Target, a TolB N-terminal domain-containing protein from Nitrospirota: MSWFRLRVWGIVIWVTLSLFVPVWADDDTVVFAVVSDVPKDRSRVSAKALLDGAVSDLKLLPGETILGNPVWRTLEVCHALKLEGMKIEDGFKVSAARVLDASMLPMALQGYAGDCLIKKAVEIAPLAD

Starting design, a 63-residue minibinder: SEAAAARRRYKRRILRALEVYFDELQERLAERRAAGDSEEAIEQLEIMIKTVRWATRYVEAMP

Structure prediction before any mutation:
Amino acid sequence: MSWFRLRVWGIVIWVTLSLFVPVWADDDTVVFAVVSDVPKDRSRVSAKALLDGAVSDLKLLPGETILGNPVWRTLEVCHALKLEGMKIEDGFKVSAARVLDASMLPMALQGYAGDCLIKKAVEIAPLAD
Amino acid sequence: SEAAAARRRYKRRILRALEVYFDELQERLAERRAAGDSEEAIEQLEIMIKTVRWATRYVEAMP
Repeated sequence: MSWFRLRVWGIVIWVTLSLFVPVWADDDTVVFAVVSDVPKDRSRVSAKALLDGAVSDLKLLPGETILGNPVWRTLEVCHALKLEGMKIEDGFKVSAARVLDASMLPMALQGYAGDCLIKKAVEIAPLAD
Repeated sequence: SEAAAARRRYKRRILRALEVYFDELQERLAERRAAGDSEEAIEQLEIMIKTVRWATRYVEAMP
């Protein structure tokens, strides 16, 4: 019985997996989100996003290519977004963004989008009663 | 009943607020067009206006 053969197969598996990791890590991840807060400097935008079948809080960070983008520059609370980018430790680094009609969101996010817009409308028109 | 009447008043208040917000967005769109903003910025605002109409229908469907 060769202990060395088991170790060699383990190294091959690890090397093989390492060769494919960049493909998995370099895939653009598509995330649907609704903007919940936009700070004045736009350095870290808060959103509700659908991750792994659940709505959770996500921090959106501008990638180098999106800082001058009109979409990023004009983000507002309650915007429905289709995002492309990479998940990182502190959030999601956005490389591309597109504002969506809320009807195009996954169903799990549509309720939040509706509630967000209700709140925003009531804040804008408090004397509309 | 009183509870049903209260829900109807609240729903109407929300619908009026959405109408005011819709009108504000239309004014903002006119301002962006007059300022010669990019087509992308104008498209975003047009999509937001469409989304507010969707939200109006969302509220109208509430019990």

The site includes a helical stretch of the target from Q110 to I124, rich in small and hydrophobic residues, and the loop that follows it. Beside these lie the segment from V99 to S103 and a patch running from P70 to H79. The binder's first helix lies mainly along target I118 to A125, while its second runs from target P70 past A102 to I118.

Every structure and outcome here is a computational prediction, not a laboratory measurement. Each mutant is made from the running best, initially the starting design. Replacements are always in the binder, and residues numbered above 63 belong to the target.

## Mutant 1

Q: Is the W54→L/A55→M mutant predicted to bind more tightly or more loosely than the running best?

A: More loosely, so the starting design stays. In the second helix, W54 spreads its indole ring over target A102, S103, Q110, A113 and G114, while A55 rests on L117. The mutant cannot be placed reliably on the target. Losing the broad ring or crowding L117 with methionine could each be responsible.

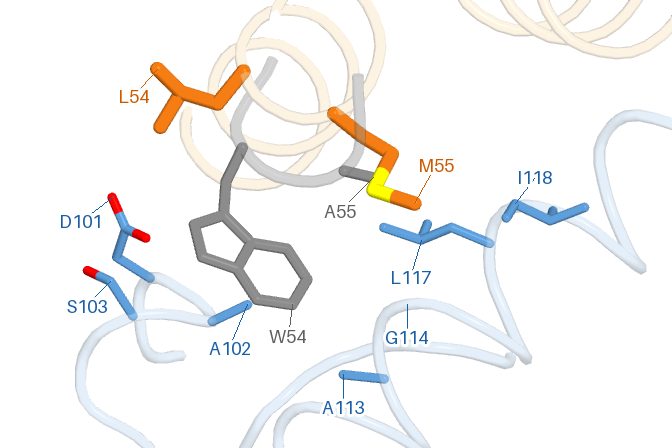
W54→L/A55→M, with old side chains in gray, new ones in orange, and target residues including A102, G114 and L117 in blue. These views use one predicted model apiece and draw its polar contacts as dashes; some don't hold up in repeat predictions, and the text doesn't count them.

## Mutant 2

Q: Is E40→D an upgrade?

A: No, more of a predicted sidegrade, and it is not kept. Both acids touch target P70 from the second helix, so shortening the side chain by one carbon changes little at this edge of the site.

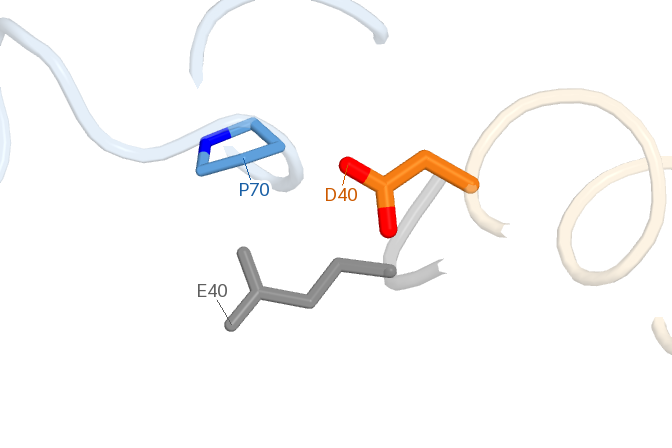
E40→D beside target P70.

## Mutant 3

Q: Does T51→S reduce the binder's affinity for the target?

A: No, predicted affinity rises sharply, and this becomes the running best. T51, in the second helix, presses against target A102 and hydrogen-bonds to its backbone. Serine keeps the bond without that packing, and binder I47 gains contact with D101. Threonine's extra methyl group probably crowds a spot where the hydroxyl alone fits well.

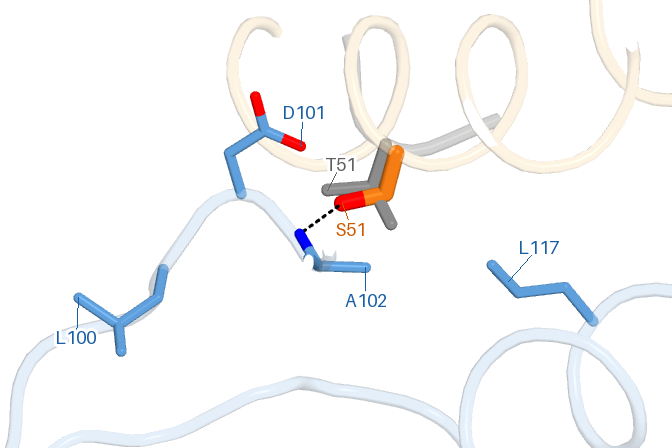
T51→S among target L100, D101, A102 and L117.

## Mutant 4

Q: Does A17→G represent an improvement in binding?

A: No, a predicted regression, and it is set aside. The methyl group of A17, in the first helix, nestles against target A121 and V122, whereas glycine only grazes A121, I124 and A125. Binder Y10 and R13 gain contacts with V122 and V20 shifts from A125 to I124, but Y21 loses A121. The lost packing, or glycine's weaker tendency to form a helix, may outweigh the gains.

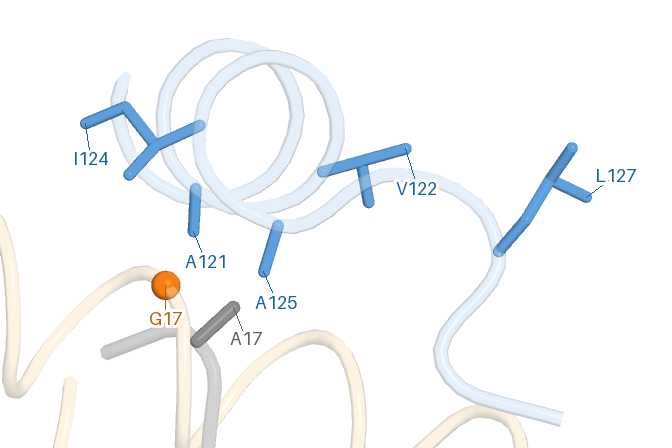
A17→G facing target A121, V122, I124 and A125.

## Mutant 5

Q: Is S51→I/W54→H harmful or helpful to the complex?

A: Very harmful in the prediction, and neither replacement is kept. Isoleucine lacks the hydroxyl that links S51 to the backbone of target A102. Histidine offers a smaller, more polar ring where W54 covers A102, S103, Q110 and G114. No dependable bound arrangement emerges, and the damage cannot be divided between the two changes.

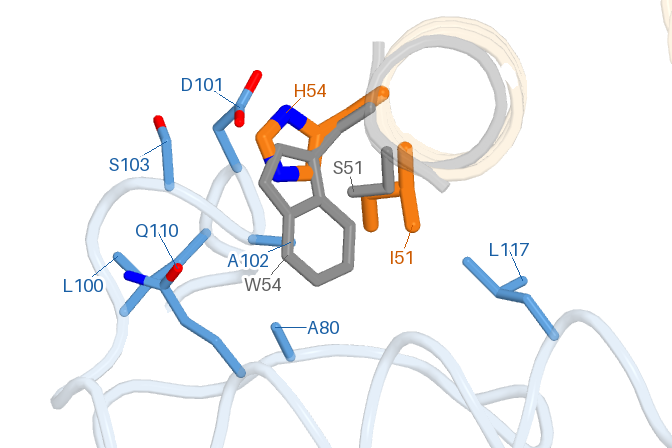
S51→I/W54→H near target L100, A102, S103 and Q110.

## Mutant 6

Q: Does V20→I rate as positive, negative or null for affinity?

A: Null, by prediction, so valine stays. Either branched side chain leans on target A125 from the first helix, and isoleucine's extra carbon finds no new partner.

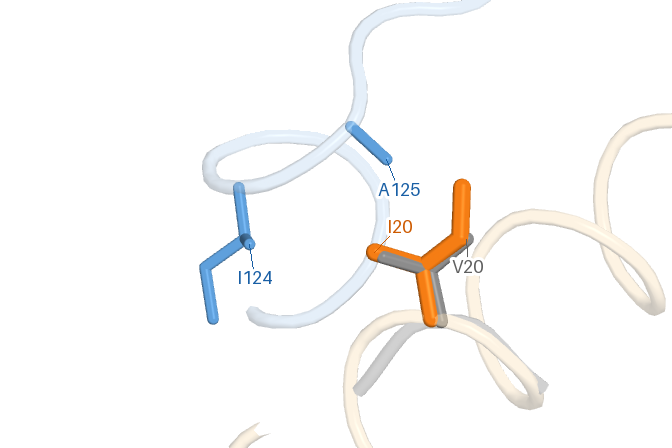
V20→I beside target I124 and A125.

## Mutant 7

Q: Would the Q26→F mutant bind more tightly or more loosely than the running best?

A: Neither; it is predicted to bind about as well and is not kept. At this first-helix position, neither glutamine nor phenylalanine engages the target consistently. Binder M48 picks up target L117, without evident benefit.

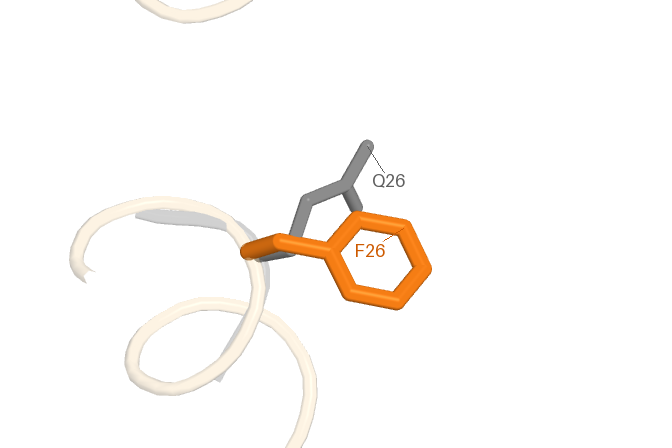
Q26→F, with no target residue near enough to be drawn.

## Mutant 8

Q: Is R13→F an upgrade?

A: No, it is modelled as a sidegrade, and arginine stays. From the first helix, R13 touches target L127 and forms a salt bridge with D129. Phenylalanine gives up both and settles on V122. The new hydrophobic contact may offset the loss, or the salt bridge to the target's last residue may be worth little.

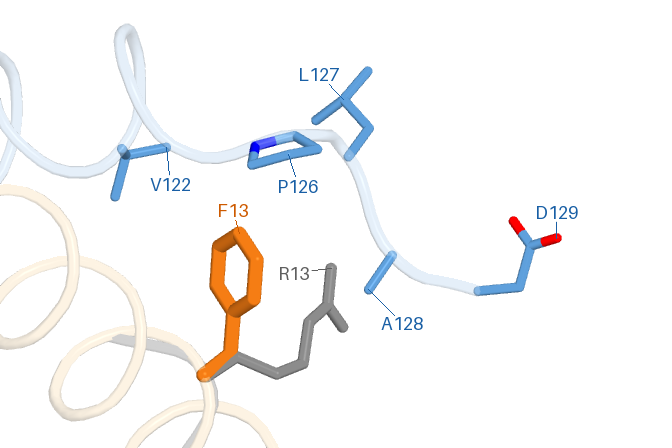
R13→F near target V122, L127 and D129.

## Mutant 9

Q: Does Y21→L reduce affinity?

A: No, computed affinity seems steady, and the running best stands. Y21, in the first helix, lies against target K120, A121 and I124. Leucine holds K120 and A121 but loses I124, suggesting that a medium-sized hydrophobic side chain does most of the ring's work.

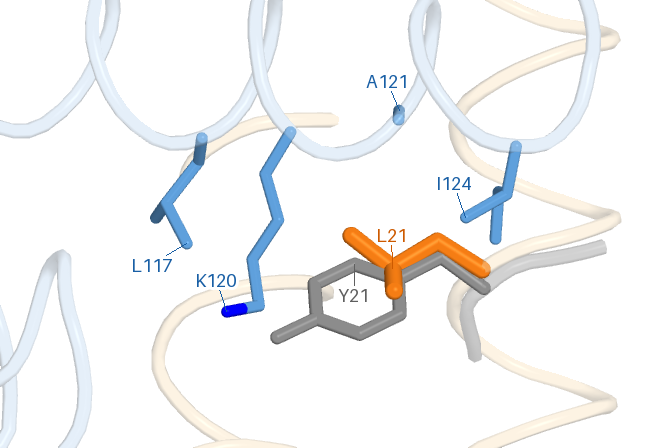
Y21→L against target K120, A121 and I124.

## Mutant 10

Q: Does E40→M improve binding to the target?

A: No; predicted binding is neither better nor worse, so glutamate stays. In the running best, E40 only brushes target P70. Methionine makes fuller contact with that nonpolar ring, and binder S51 gains a hydrogen bond to D101, yet these additions bring no clear advantage.

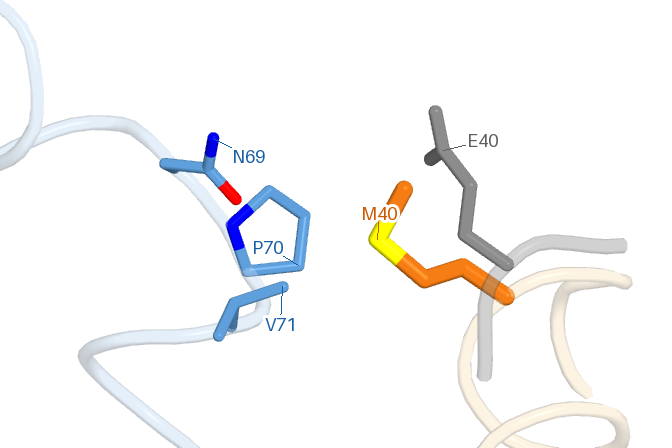
E40→M near target N69, P70 and V71.

## Mutant 11

Q: Is A17→G/I47→A harmful or helpful to the complex?

A: Helpful, as modelled, and both replacements enter the running best. In the second helix, alanine keeps I47's contacts with target V99 and L100 but releases D101. G17 again trades snug packing for light contact. Binder Y10 and R13 engage V122, while V20 loses A125 and Y21 loses A121.

Because A17→G alone is unfavorable on the same background, the gain appears to come from I47→A, at least alongside glycine. A smaller side chain may let the helix sit closer to the target.

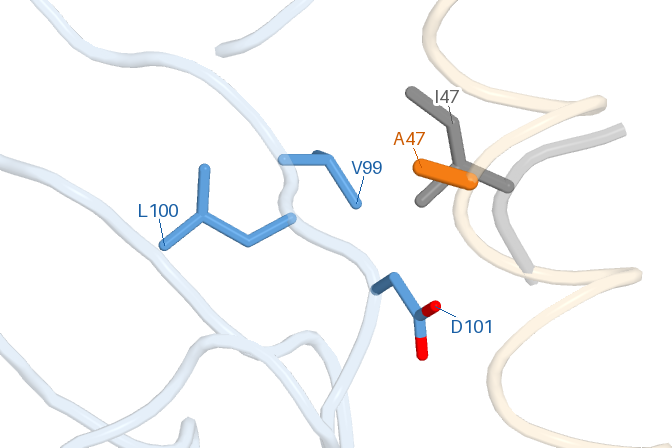
I47→A beside target V99, L100 and D101.

## Mutant 12

Q: Is K50→N positive, negative or null for affinity?

A: Most likely null, the prediction says, and lysine stays. Both side chains touch target D101 from the second helix. Lysine forms no salt bridge with it in the running best, which may be why its charge is dispensable.

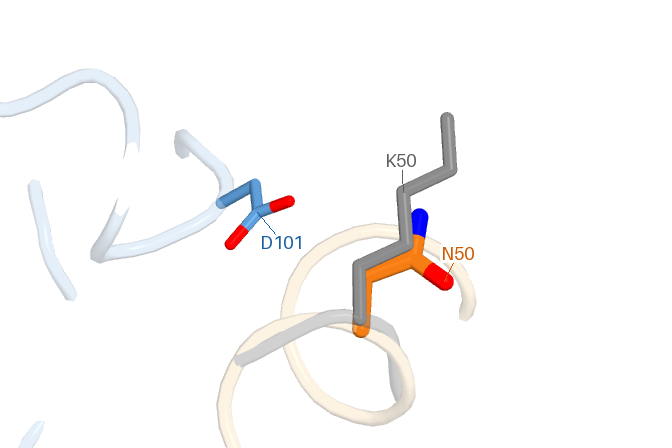
K50→N beside target D101.

## Mutant 13

Q: Should the S51→L mutant bind more tightly or more loosely than the running best?

A: More loosely, by prediction, so serine stays. S51 now hydrogen-bonds to the target backbone at both L100 and A102. Leucine exchanges these bonds for packing against D101, A102 and L117. Binder Y21 reaches L117 and K50 gains a salt bridge to D101, but W54 loses S103. The added contacts apparently cannot repay putting nonpolar bulk against polar backbone.

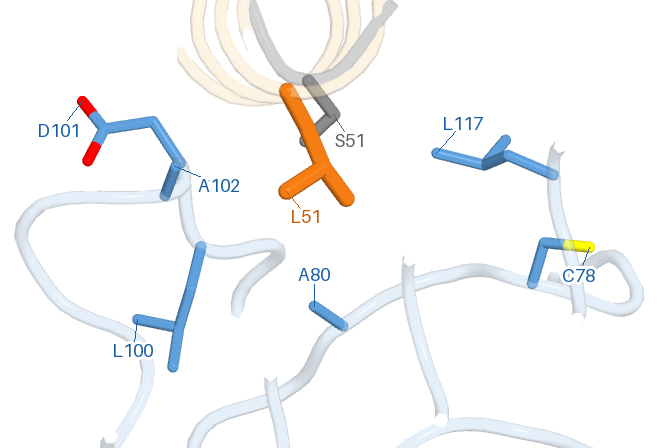
S51→L among target L100, D101, A102 and L117.

## Mutant 14

Q: Is Q44→E/A47→I an upgrade?

A: No, a predicted downgrade, and both are dropped. In the second helix, glutamate preserves Q44's hydrogen bond to target T74 and its contact with V99, and adds H79. Isoleucine regains D101, but binder K50 loses that residue and S51 loses its bond to the L100 backbone. Renewed bulk at 47 is a plausible cause, in line with mutant 11, although the new charge at 44 may also matter.

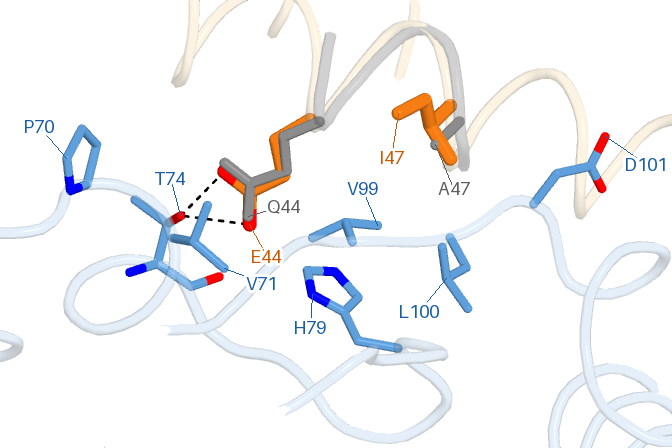
Q44→E/A47→I near target T74, H79, V99, L100 and D101.

## Mutant 15

Q: Does S51→N reduce the binder's affinity?

A: Yes, predicted affinity falls steeply, and serine is retained. Asparagine still hydrogen-bonds to the backbone of target L100 and A102, and also presses on D101 and A102. Around it, however, binder A47 loses L100, K50 loses D101 and W54 loses S103. The larger amide seems to wedge the surfaces apart, so hydrogen bonding alone is probably not enough here.

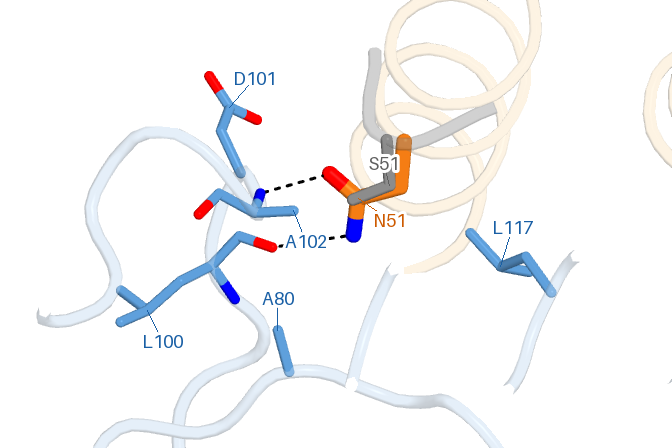
S51→N against target L100, D101 and A102.

## Mutant 16

Q: Does K50→D represent an improvement in binding?

A: No; computed binding is about the same, and the replacement is not kept. Aspartate maintains lysine's contact with target D101 while bringing two negative charges together, and binder R13 loses its packing against V122. The contacts do not explain why this costs so little.

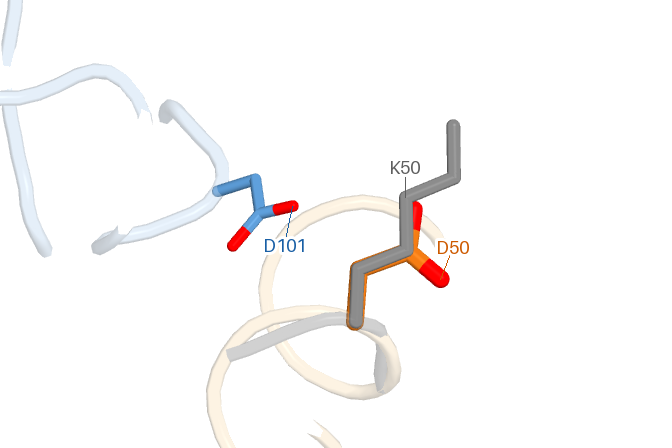
K50→D next to target D101.

## Mutant 17

Q: Is E40→Y harmful or helpful to the complex?

A: Neither; it is predicted to be roughly neutral and is left behind. Glutamate skims target N69 and P70, whereas tyrosine rests on P70. Aromatic rings often pair well with proline, but this peripheral contact seems to count for little.

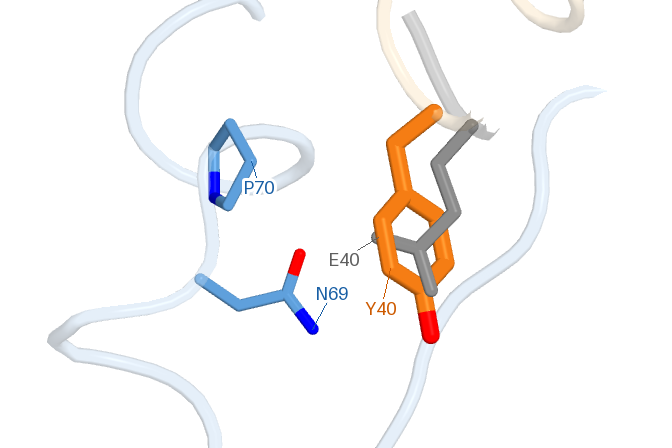
E40→Y beside target N69 and P70.

## Mutant 18

Q: Does E40→H rate as positive, negative or null for affinity?

A: Null is the expectation, so glutamate remains. Its faint contact with target N69 and P70 gives way to a histidine with no lasting partner, while binder L18 gains L117. Position 40 appears indifferent to the chemistries tried.

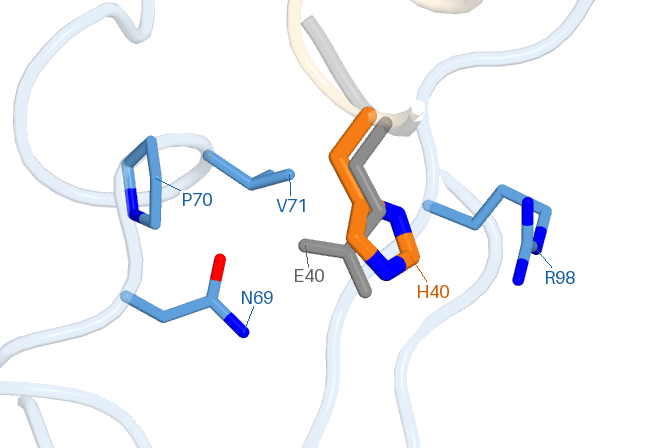
E40→H with target N69, P70, V71 and R98.

## Mutant 19

Q: Is the Y58→R mutant expected to bind more tightly or more loosely than the running best?

A: More tightly, in the prediction, and it becomes the running best. Near the end of the second helix, tyrosine only grazes target I118. Arginine lies toward Q110, G111 and G114, also lightly. A flexible, charged side chain may suit that more polar spot, but such slight contacts do not establish the reason.

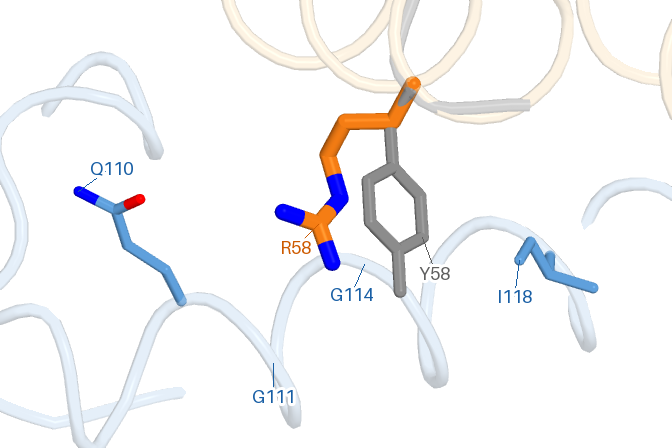
Y58→R near target Q110, G111, G114 and I118.

## What the target wants

The best design overall carries A17→G/I47→A/T51→S/Y58→R: SEAAAARRRYKRRILRGLEVYFDELQERLAERRAAGDSEEAIEQLEAMIKSVRWATRRVEAMP

Its interface is modelled with confidence, and it is predicted to bind far better than the starting design.

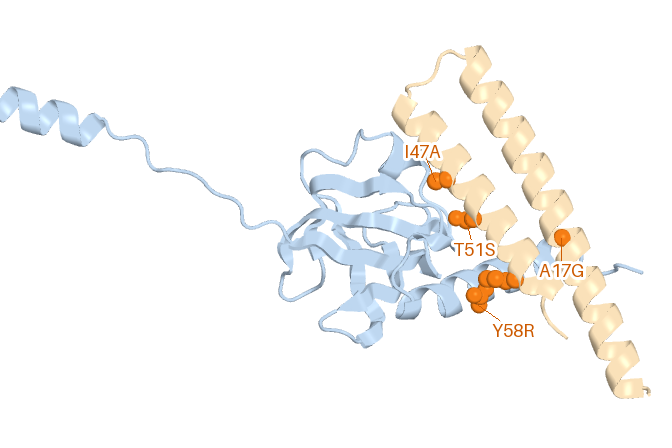
The whole final complex, with the target in pale blue, the binder in pale orange and the side chains that differ from the start as orange spheres.

Above all, the predictions favor small side chains where the second helix meets target V99 to A102. Binder position 51 does best with serine, whose hydroxyl reaches the backbone of L100 and A102 with little bulk. Alanine appears preferable to isoleucine at 47.

Larger and hydrophobic residues surround this close approach. Binder W54 covers target A102, S103, Q110, A113 and G114, while A55 meets L117, I14 and V59 meet I118, and M48 meets C78 and H79. Along the first helix, Y10 and R13 rest on target V122, L18 on A121, and V20 and Y21 on I124. Polar links join binder Q44 to T74, Y21 to E76 and K120, and R28 to E76. Most of these positions are never varied alone, so their individual worth is uncertain.

The predictions also favor arginine over tyrosine at 58, and tolerate the replacements tried at 13, 20, 21, 26, 40 and 50. Glycine at 17 is carried along with A47 but is unfavorable by itself. They argue against threonine, leucine or asparagine at 51, against E44 combined with I47, and against both paired replacements that remove W54. At this site, a close, uncrowded fit is expected to help more than extra contacts at the rim.